# Tuning a minibinder against large ribosomal subunit protein bL33c

Target, large ribosomal subunit protein bL33c: MAKGKDVRVTIILECTSCVRNDIKKEAAGISRYITQKNRHNTPSRLELRKFCPYCYKHTIHGEIKK

Starting minibinder: GFSDAEIARIAARLKRRTNQTVRQRLGPGKPYRVEVEPAEDADDEDGPNFDFFVEPDKYMDQIADIIEEVTDEVLAEAQ

Backbone model:
């Protein structure tokens, strides 16, 4: 039985570099990933380095509110 | 925990089920692409996690709900 409802939560991680006005990008768009976190182990906003195909490099992706 | 091979099989199944469900609920006619890979903490205490890259991001909230449902189903079947 999966435990996802109480502990595992689905979140959206958004590339912080894509949303900054003064950052040049290789292509238009904003990189977003959907993933899961353990809300008890990580109660605060999650930030992870992920590949951004619009910046064409690994950038910080931060959790956003839906 | 899960082996690398098991995690890869689950990721492939998530990709198939998510793309199928997205096409059913949002309609065929627009290019939807969902890619799935294991997350960095793929084998933690609550089971493996996966990263979903979704294009286009226009329907992100709806696709996130679908991903939540599909992930719960697939992980339950894997146990």

All structures and outcomes here come from computational prediction, and none is measured in an assay.

## D61N

Binder D61, in helix 2, grazes target I12 and K66. What does removing its charge do?

Result: Predicted binding is essentially unchanged, so the starting design remains the template, the best design so far. N61 packs against target K66 while binder D65 loses its salt bridge there, possibly an even trade.

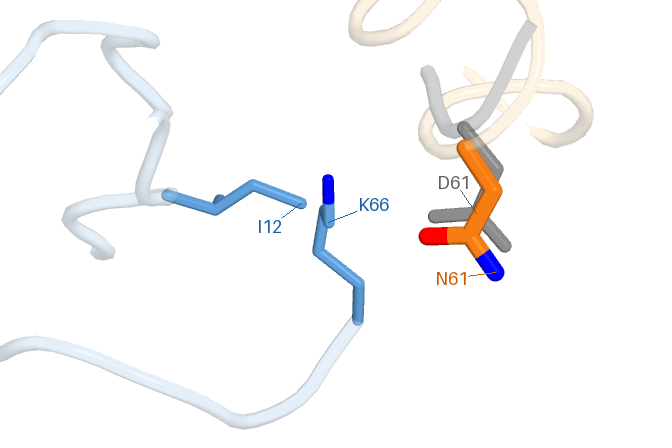
D61N beside target I12 and K66, with the old side chain gray, the new one orange and target residues blue. In every panel, a dashed line is a polar contact in that particular model; only those that persist from model to model count as bonds in the text.

## D41Y

Binder loop residue D41 makes no lasting target contact. How does a tyrosine fare here?

Result: The modelled interface improves, and this variant becomes the template. Y41 lies against target L46 and L48, whose hydrophobic side chains probably suit a ring better than a carboxylate. Nearby, binder D43 gains contacts with target K37, N38 and N41.

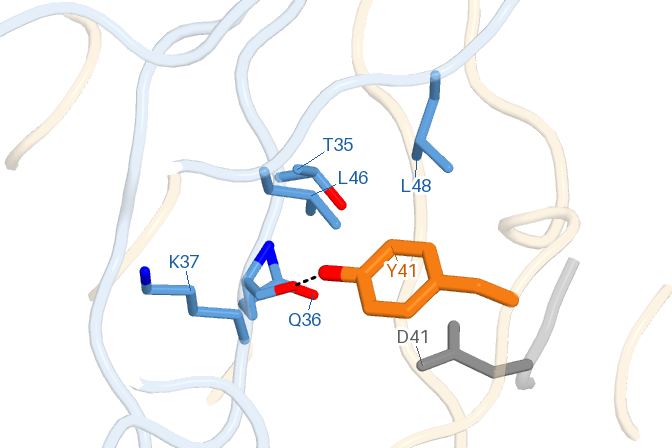
D41Y with target T35, Q36, K37, L46 and L48.

## D43Q

In the same loop, binder D43 rests against target K37 and N38 and hydrogen-bonds to N38, N41 and T42. What happens with a longer, neutral glutamine?

Result: The variant ranks far worse. Q43 holds none of these contacts, and binder D44 and D46 lose contacts with target K3. Aspartate's short reach and charge likely anchor the loop.

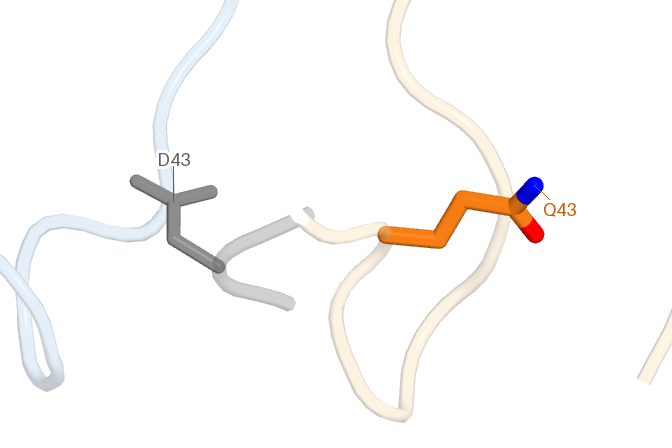
D43Q, with the old binder overlaid on the new pose.

## A8L

Binder A8, in helix 1, lies outside the interface. Does a larger leucine matter?

Result: The ranking stays about level, and the template stands. L8 also has no target partner, which may be why.

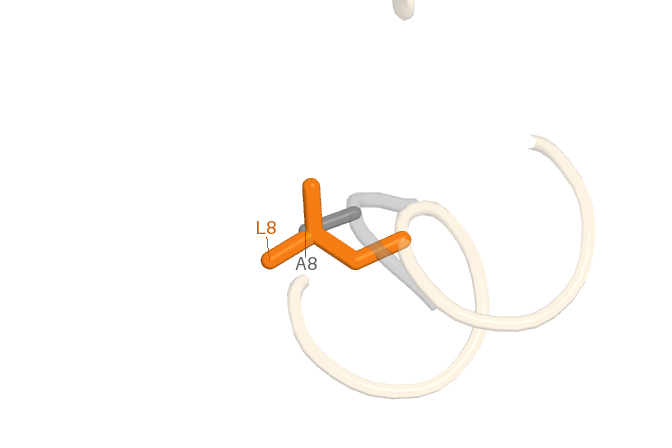
The binder's A8L site.

## A39I

Binder loop residue A39 brushes target T35. What follows from a branched isoleucine?

Result: Predicted binding is sharply reduced. I39 only skims target T35 and Q36, while binder D43 loses its contacts with target K37 and T42. The added bulk may displace the loop.

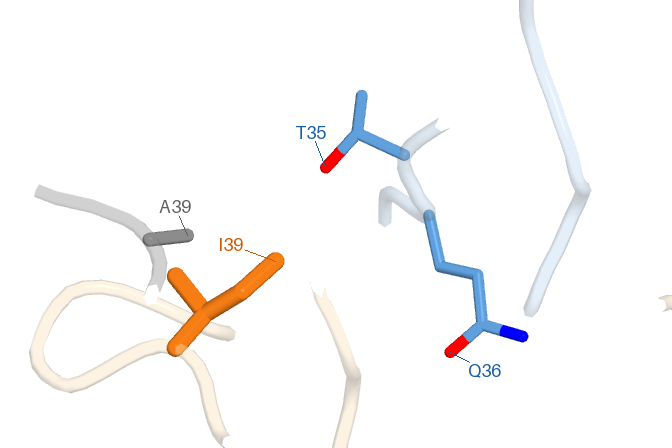
A39I near target T35 and Q36.

## F53N

On strand 2, binder F53 nestles against target S31, Y33 and P53. How does a polar asparagine compare?

Result: It underperforms in silico. N53 keeps just a glancing contact with target Y33, suggesting that the tyrosine and proline rings need a broad nonpolar partner.

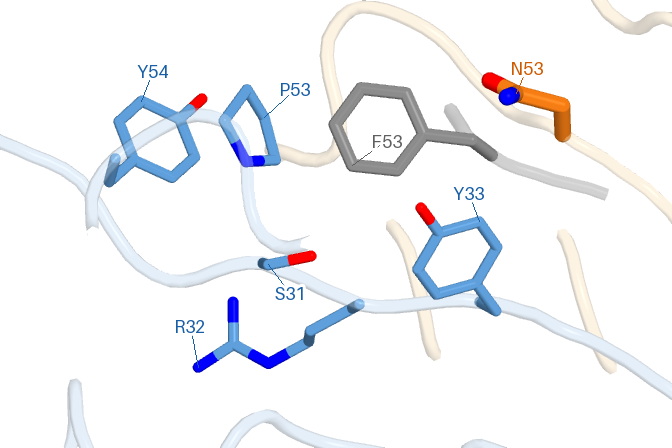
F53N with target S31, Y33 and P53.

## D72N

Binder D72, in helix 2, only just reaches target K5. Does neutralizing it make a difference?

Result: The variant ranks about the same and is not kept. N72 has no persistent target contact, so the original one probably contributes little.

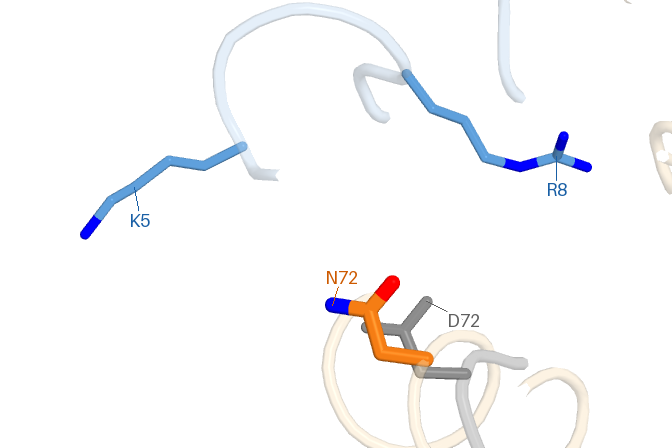
D72N near target K5 and R8.

## E55F

Binder E55, on strand 2, hydrogen-bonds to target Y54. What if phenylalanine takes its place?

Result: The mutation is predicted to destabilize the complex. F55 cannot form that hydrogen bond and finds no steady packing in return, a likely reason for the decline.

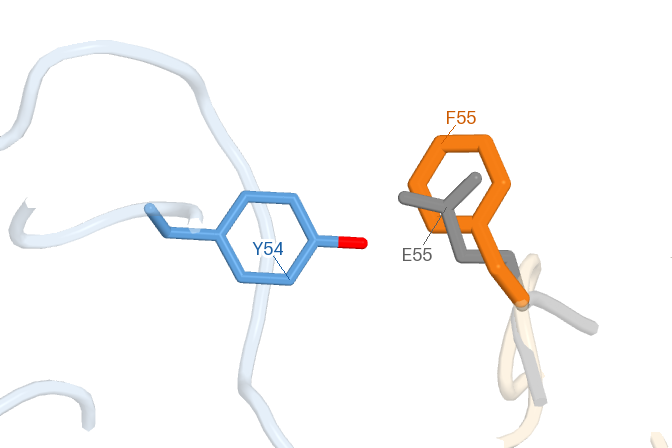
E55F beside target Y54.

## F52R

Binder F52, on strand 2, pairs backbone to backbone with target I34 and packs against it. How does a charged arginine do?

Result: Predicted binding is about unchanged, and the template stays. R52 retains both contacts, presumably because backbone pairing needs no ring and arginine's long stem can also pack.

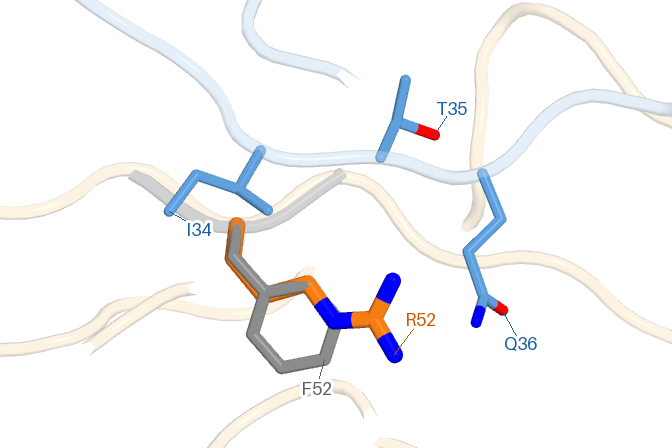
F52R with target I34, T35 and Q36.

## D43N, D46Q and F50I

In the binder loop, D43 contacts target K37, N38, N41 and T42, and D46 forms a salt bridge with target K3. On strand 2, binder F50 hydrogen-bonds through its backbone to target T35 and Q36. What do two amides and an isoleucine bring?

Result: The modelled interface deteriorates. N43 merely brushes target N38, Q46 gives up the salt bridge, and I50 keeps only the bond to target T35. Lost negative charge may matter, but no single mutation can be blamed.

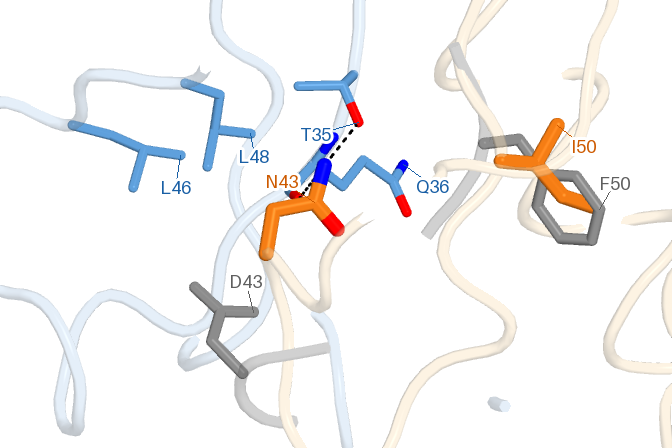
D43N and F50I with target T35, Q36, L46 and L48, the old binder overlaid on the new pose.

## L75D

Binder L75, in helix 2, lightly touches target R8. What does an aspartate do there?

Result: The variant ranks worse, although D75 forms a salt bridge with target R8. Binder D44 and D46 lose packing against target K3, and this, or aspartate's poor helix propensity, may outweigh the new pair.

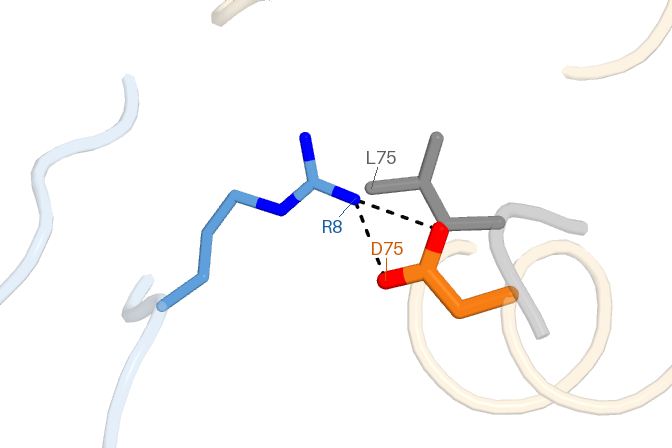
L75D and target R8, with the old binder overlaid on the new pose.

## G47I

Binder loop residue G47 has no regular target partner. What comes of giving it an isoleucine side chain?

Result: The mutation is predicted to stabilize the complex and joins the template. I47 packs against target R8, and binder D43 and D44 gain salt bridges to that arginine as loop contacts with target K3 fall away. Isoleucine may both stiffen the loop and cover the arginine's nonpolar stem.

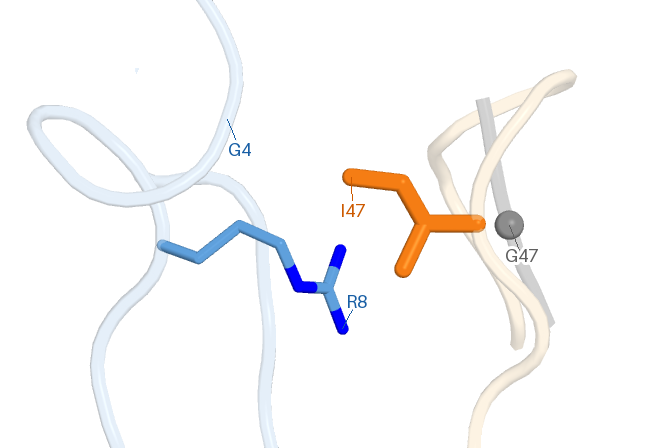
G47I with target G4 and R8.

## K58A

Binder K58 sits in a loop without engaging the target. Does trimming it to alanine register?

Result: The variant roughly ties in silico and is set aside. A58 is equally uninvolved, and the contacts that shift elsewhere appear to have little net effect.

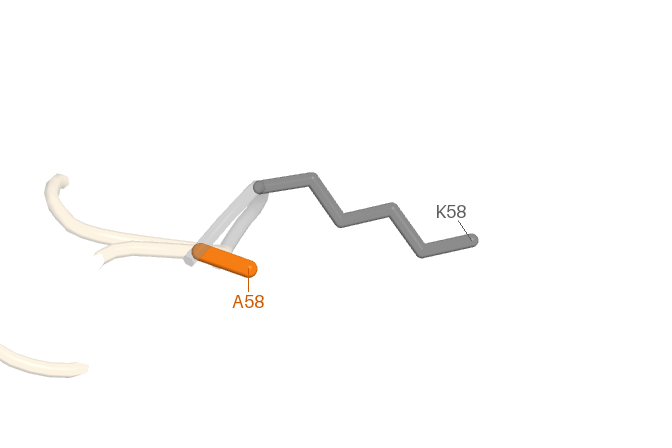
K58A, with the old binder overlaid on the new pose.

## E37F

On strand 1, binder E37 skims target Y33 and K50. How does an aromatic ring compare?

Result: The ranking hardly moves, so E37 stays. F37 settles against neither target residue, so its ring apparently adds nothing.

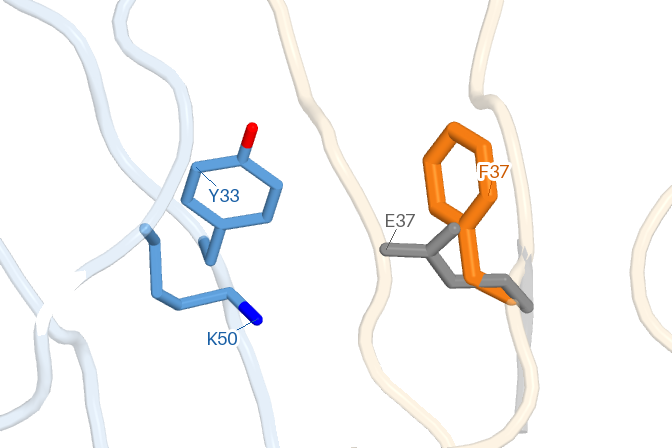
E37F near target Y33 and K50.

## I10L, K30I and Y32F

Binder I10, in helix 1, and loop residues K30 and Y32 all lack steady target contacts. What happens when they become leucine, isoleucine and phenylalanine?

Result: The variant outperforms the template in silico and replaces it. None of the new residues engages the target, though binder Y41 shifts from target T42 to T35 and Q36. The effect may be indirect, and the contacts cannot assign it to any one mutation.

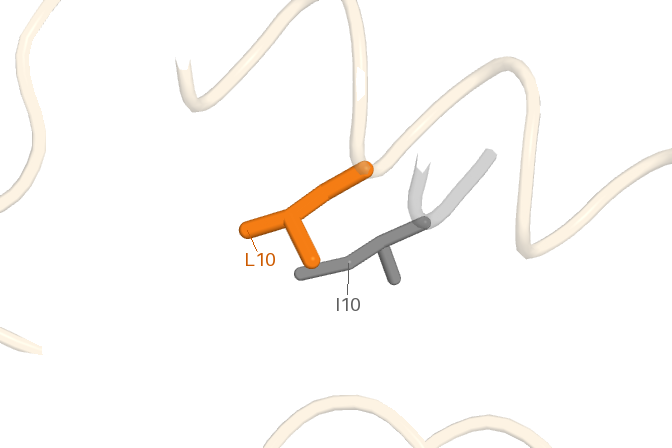
The binder's I10L site.

## D57Y

Binder loop residue D57 forms a salt bridge with target R32. How does tyrosine serve as the arginine's partner?

Result: Predicted binding is reduced. Y57 lies against target R32 without the charge pairing, and binder D44 loses contacts with target R8 and N38. Packing seems a poor substitute for charge here.

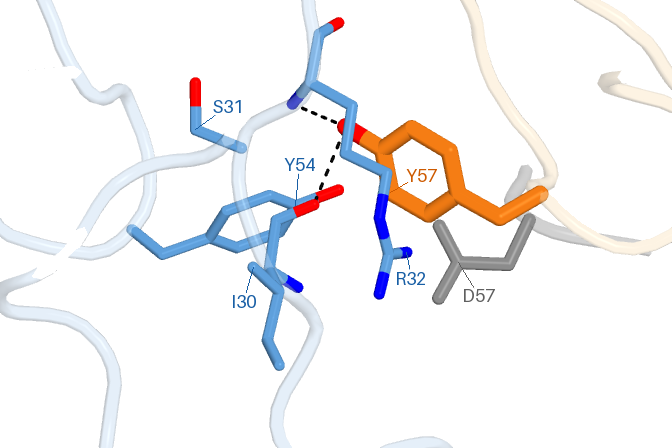
D57Y with target I30, S31, R32 and Y54.

## F2I, F50I and F53S

Binder loop residue F2 is off the interface. On strand 2, the F50 backbone bonds to target T35 and Q36, and F53 covers target S31, Y33 and P53. What does replacing all three rings do?

Result: The variant underperforms in silico. I2 stays clear of the target and I50 keeps the backbone bonds, but S53 scarcely reaches target Y33. The earlier F53N outcome makes position 53 a plausible cause, though this variant does not isolate it.

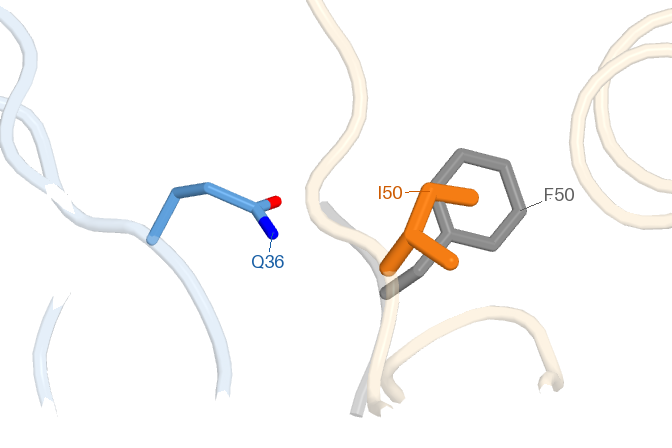
F50I beside target Q36.

## Y41V

Binder loop residue Y41 packs against target T35, L46 and L48 and hydrogen-bonds to T35 and the Q36 backbone. How does a smaller hydrophobe fare?

Result: It ranks worse. V41 still meets both target leucines but lacks the other contacts, suggesting that tyrosine's reach and hydroxyl also count.

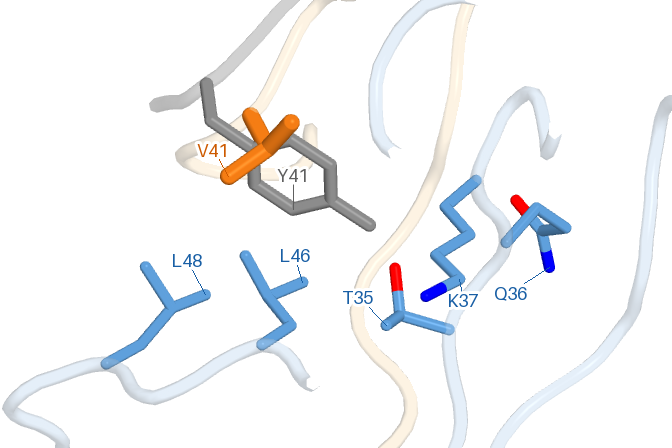
Y41V with target T35, Q36, K37, L46 and L48.

## F52M

Binder F52 holds target I34 through strand pairing and packing. What changes with a flexible methionine?

Result: Predicted binding is much the same, and the template stands. M52 loses the packing but keeps the backbone bond. As with F52R, the backbone seems to matter most.

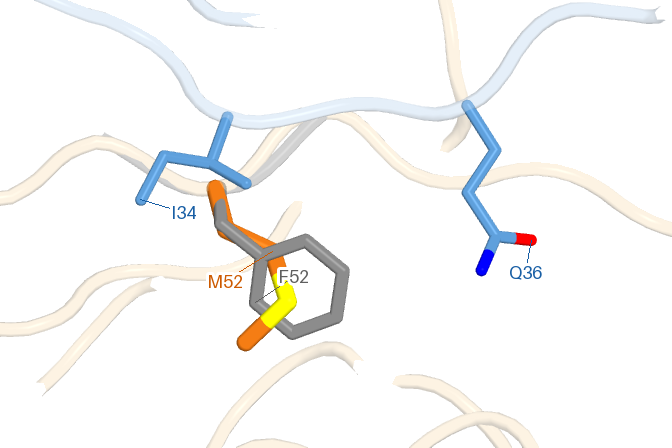
F52M with target I34 and Q36.

## The final design

The best design carries I10L, K30I, Y32F, D41Y and G47I. It ranks far better than the start, and its interface is confidently predicted.

Final sequence: GFSDAEIARLAARLKRRTNQTVRQRLGPGIPFRVEVEPAEYADDEDIPNFDFFVEPDKYMDQIADIIEEVTDEVLAEAQ

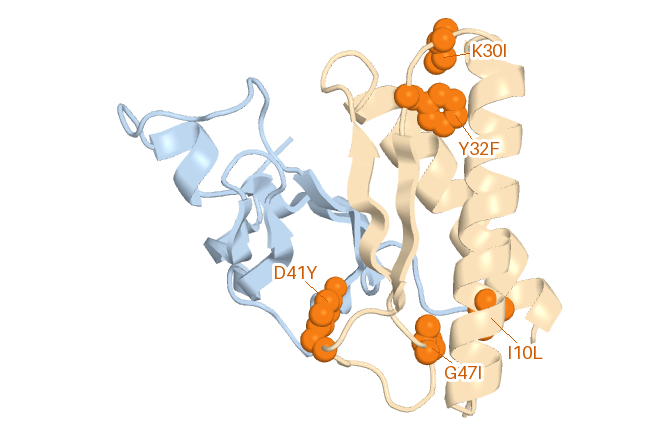
The final complex, with the target pale blue, the binder pale orange and side chains changed from the start as orange spheres.

## What this target wants from a binder

The predictions favor a binder strand, positions 50 to 54, whose backbone hydrogen-bonds along target R32 to Q36. Binder position 52 tolerates other long side chains, while 53 does best with a ring against target Y33 and P53. Binder M60, A64 and I67 add hydrophobic packing on target I34, though they go untested.

In the binder loop, the predictions favor tyrosine at 41 over target L46 and L48, aspartate at 43 for hydrogen bonds to target N38, N41 and T42, and isoleucine at 47 against target R8. Further along, they favor acids at binder positions 55 and 57, facing target Y54 and R32 respectively.

They argue most strongly against disturbing the loop with isoleucine at 39 or glutamine at 43. They also disfavor small polar residues at 53, aromatics at 55 or 57, and aspartate at 75, even with its added salt bridge.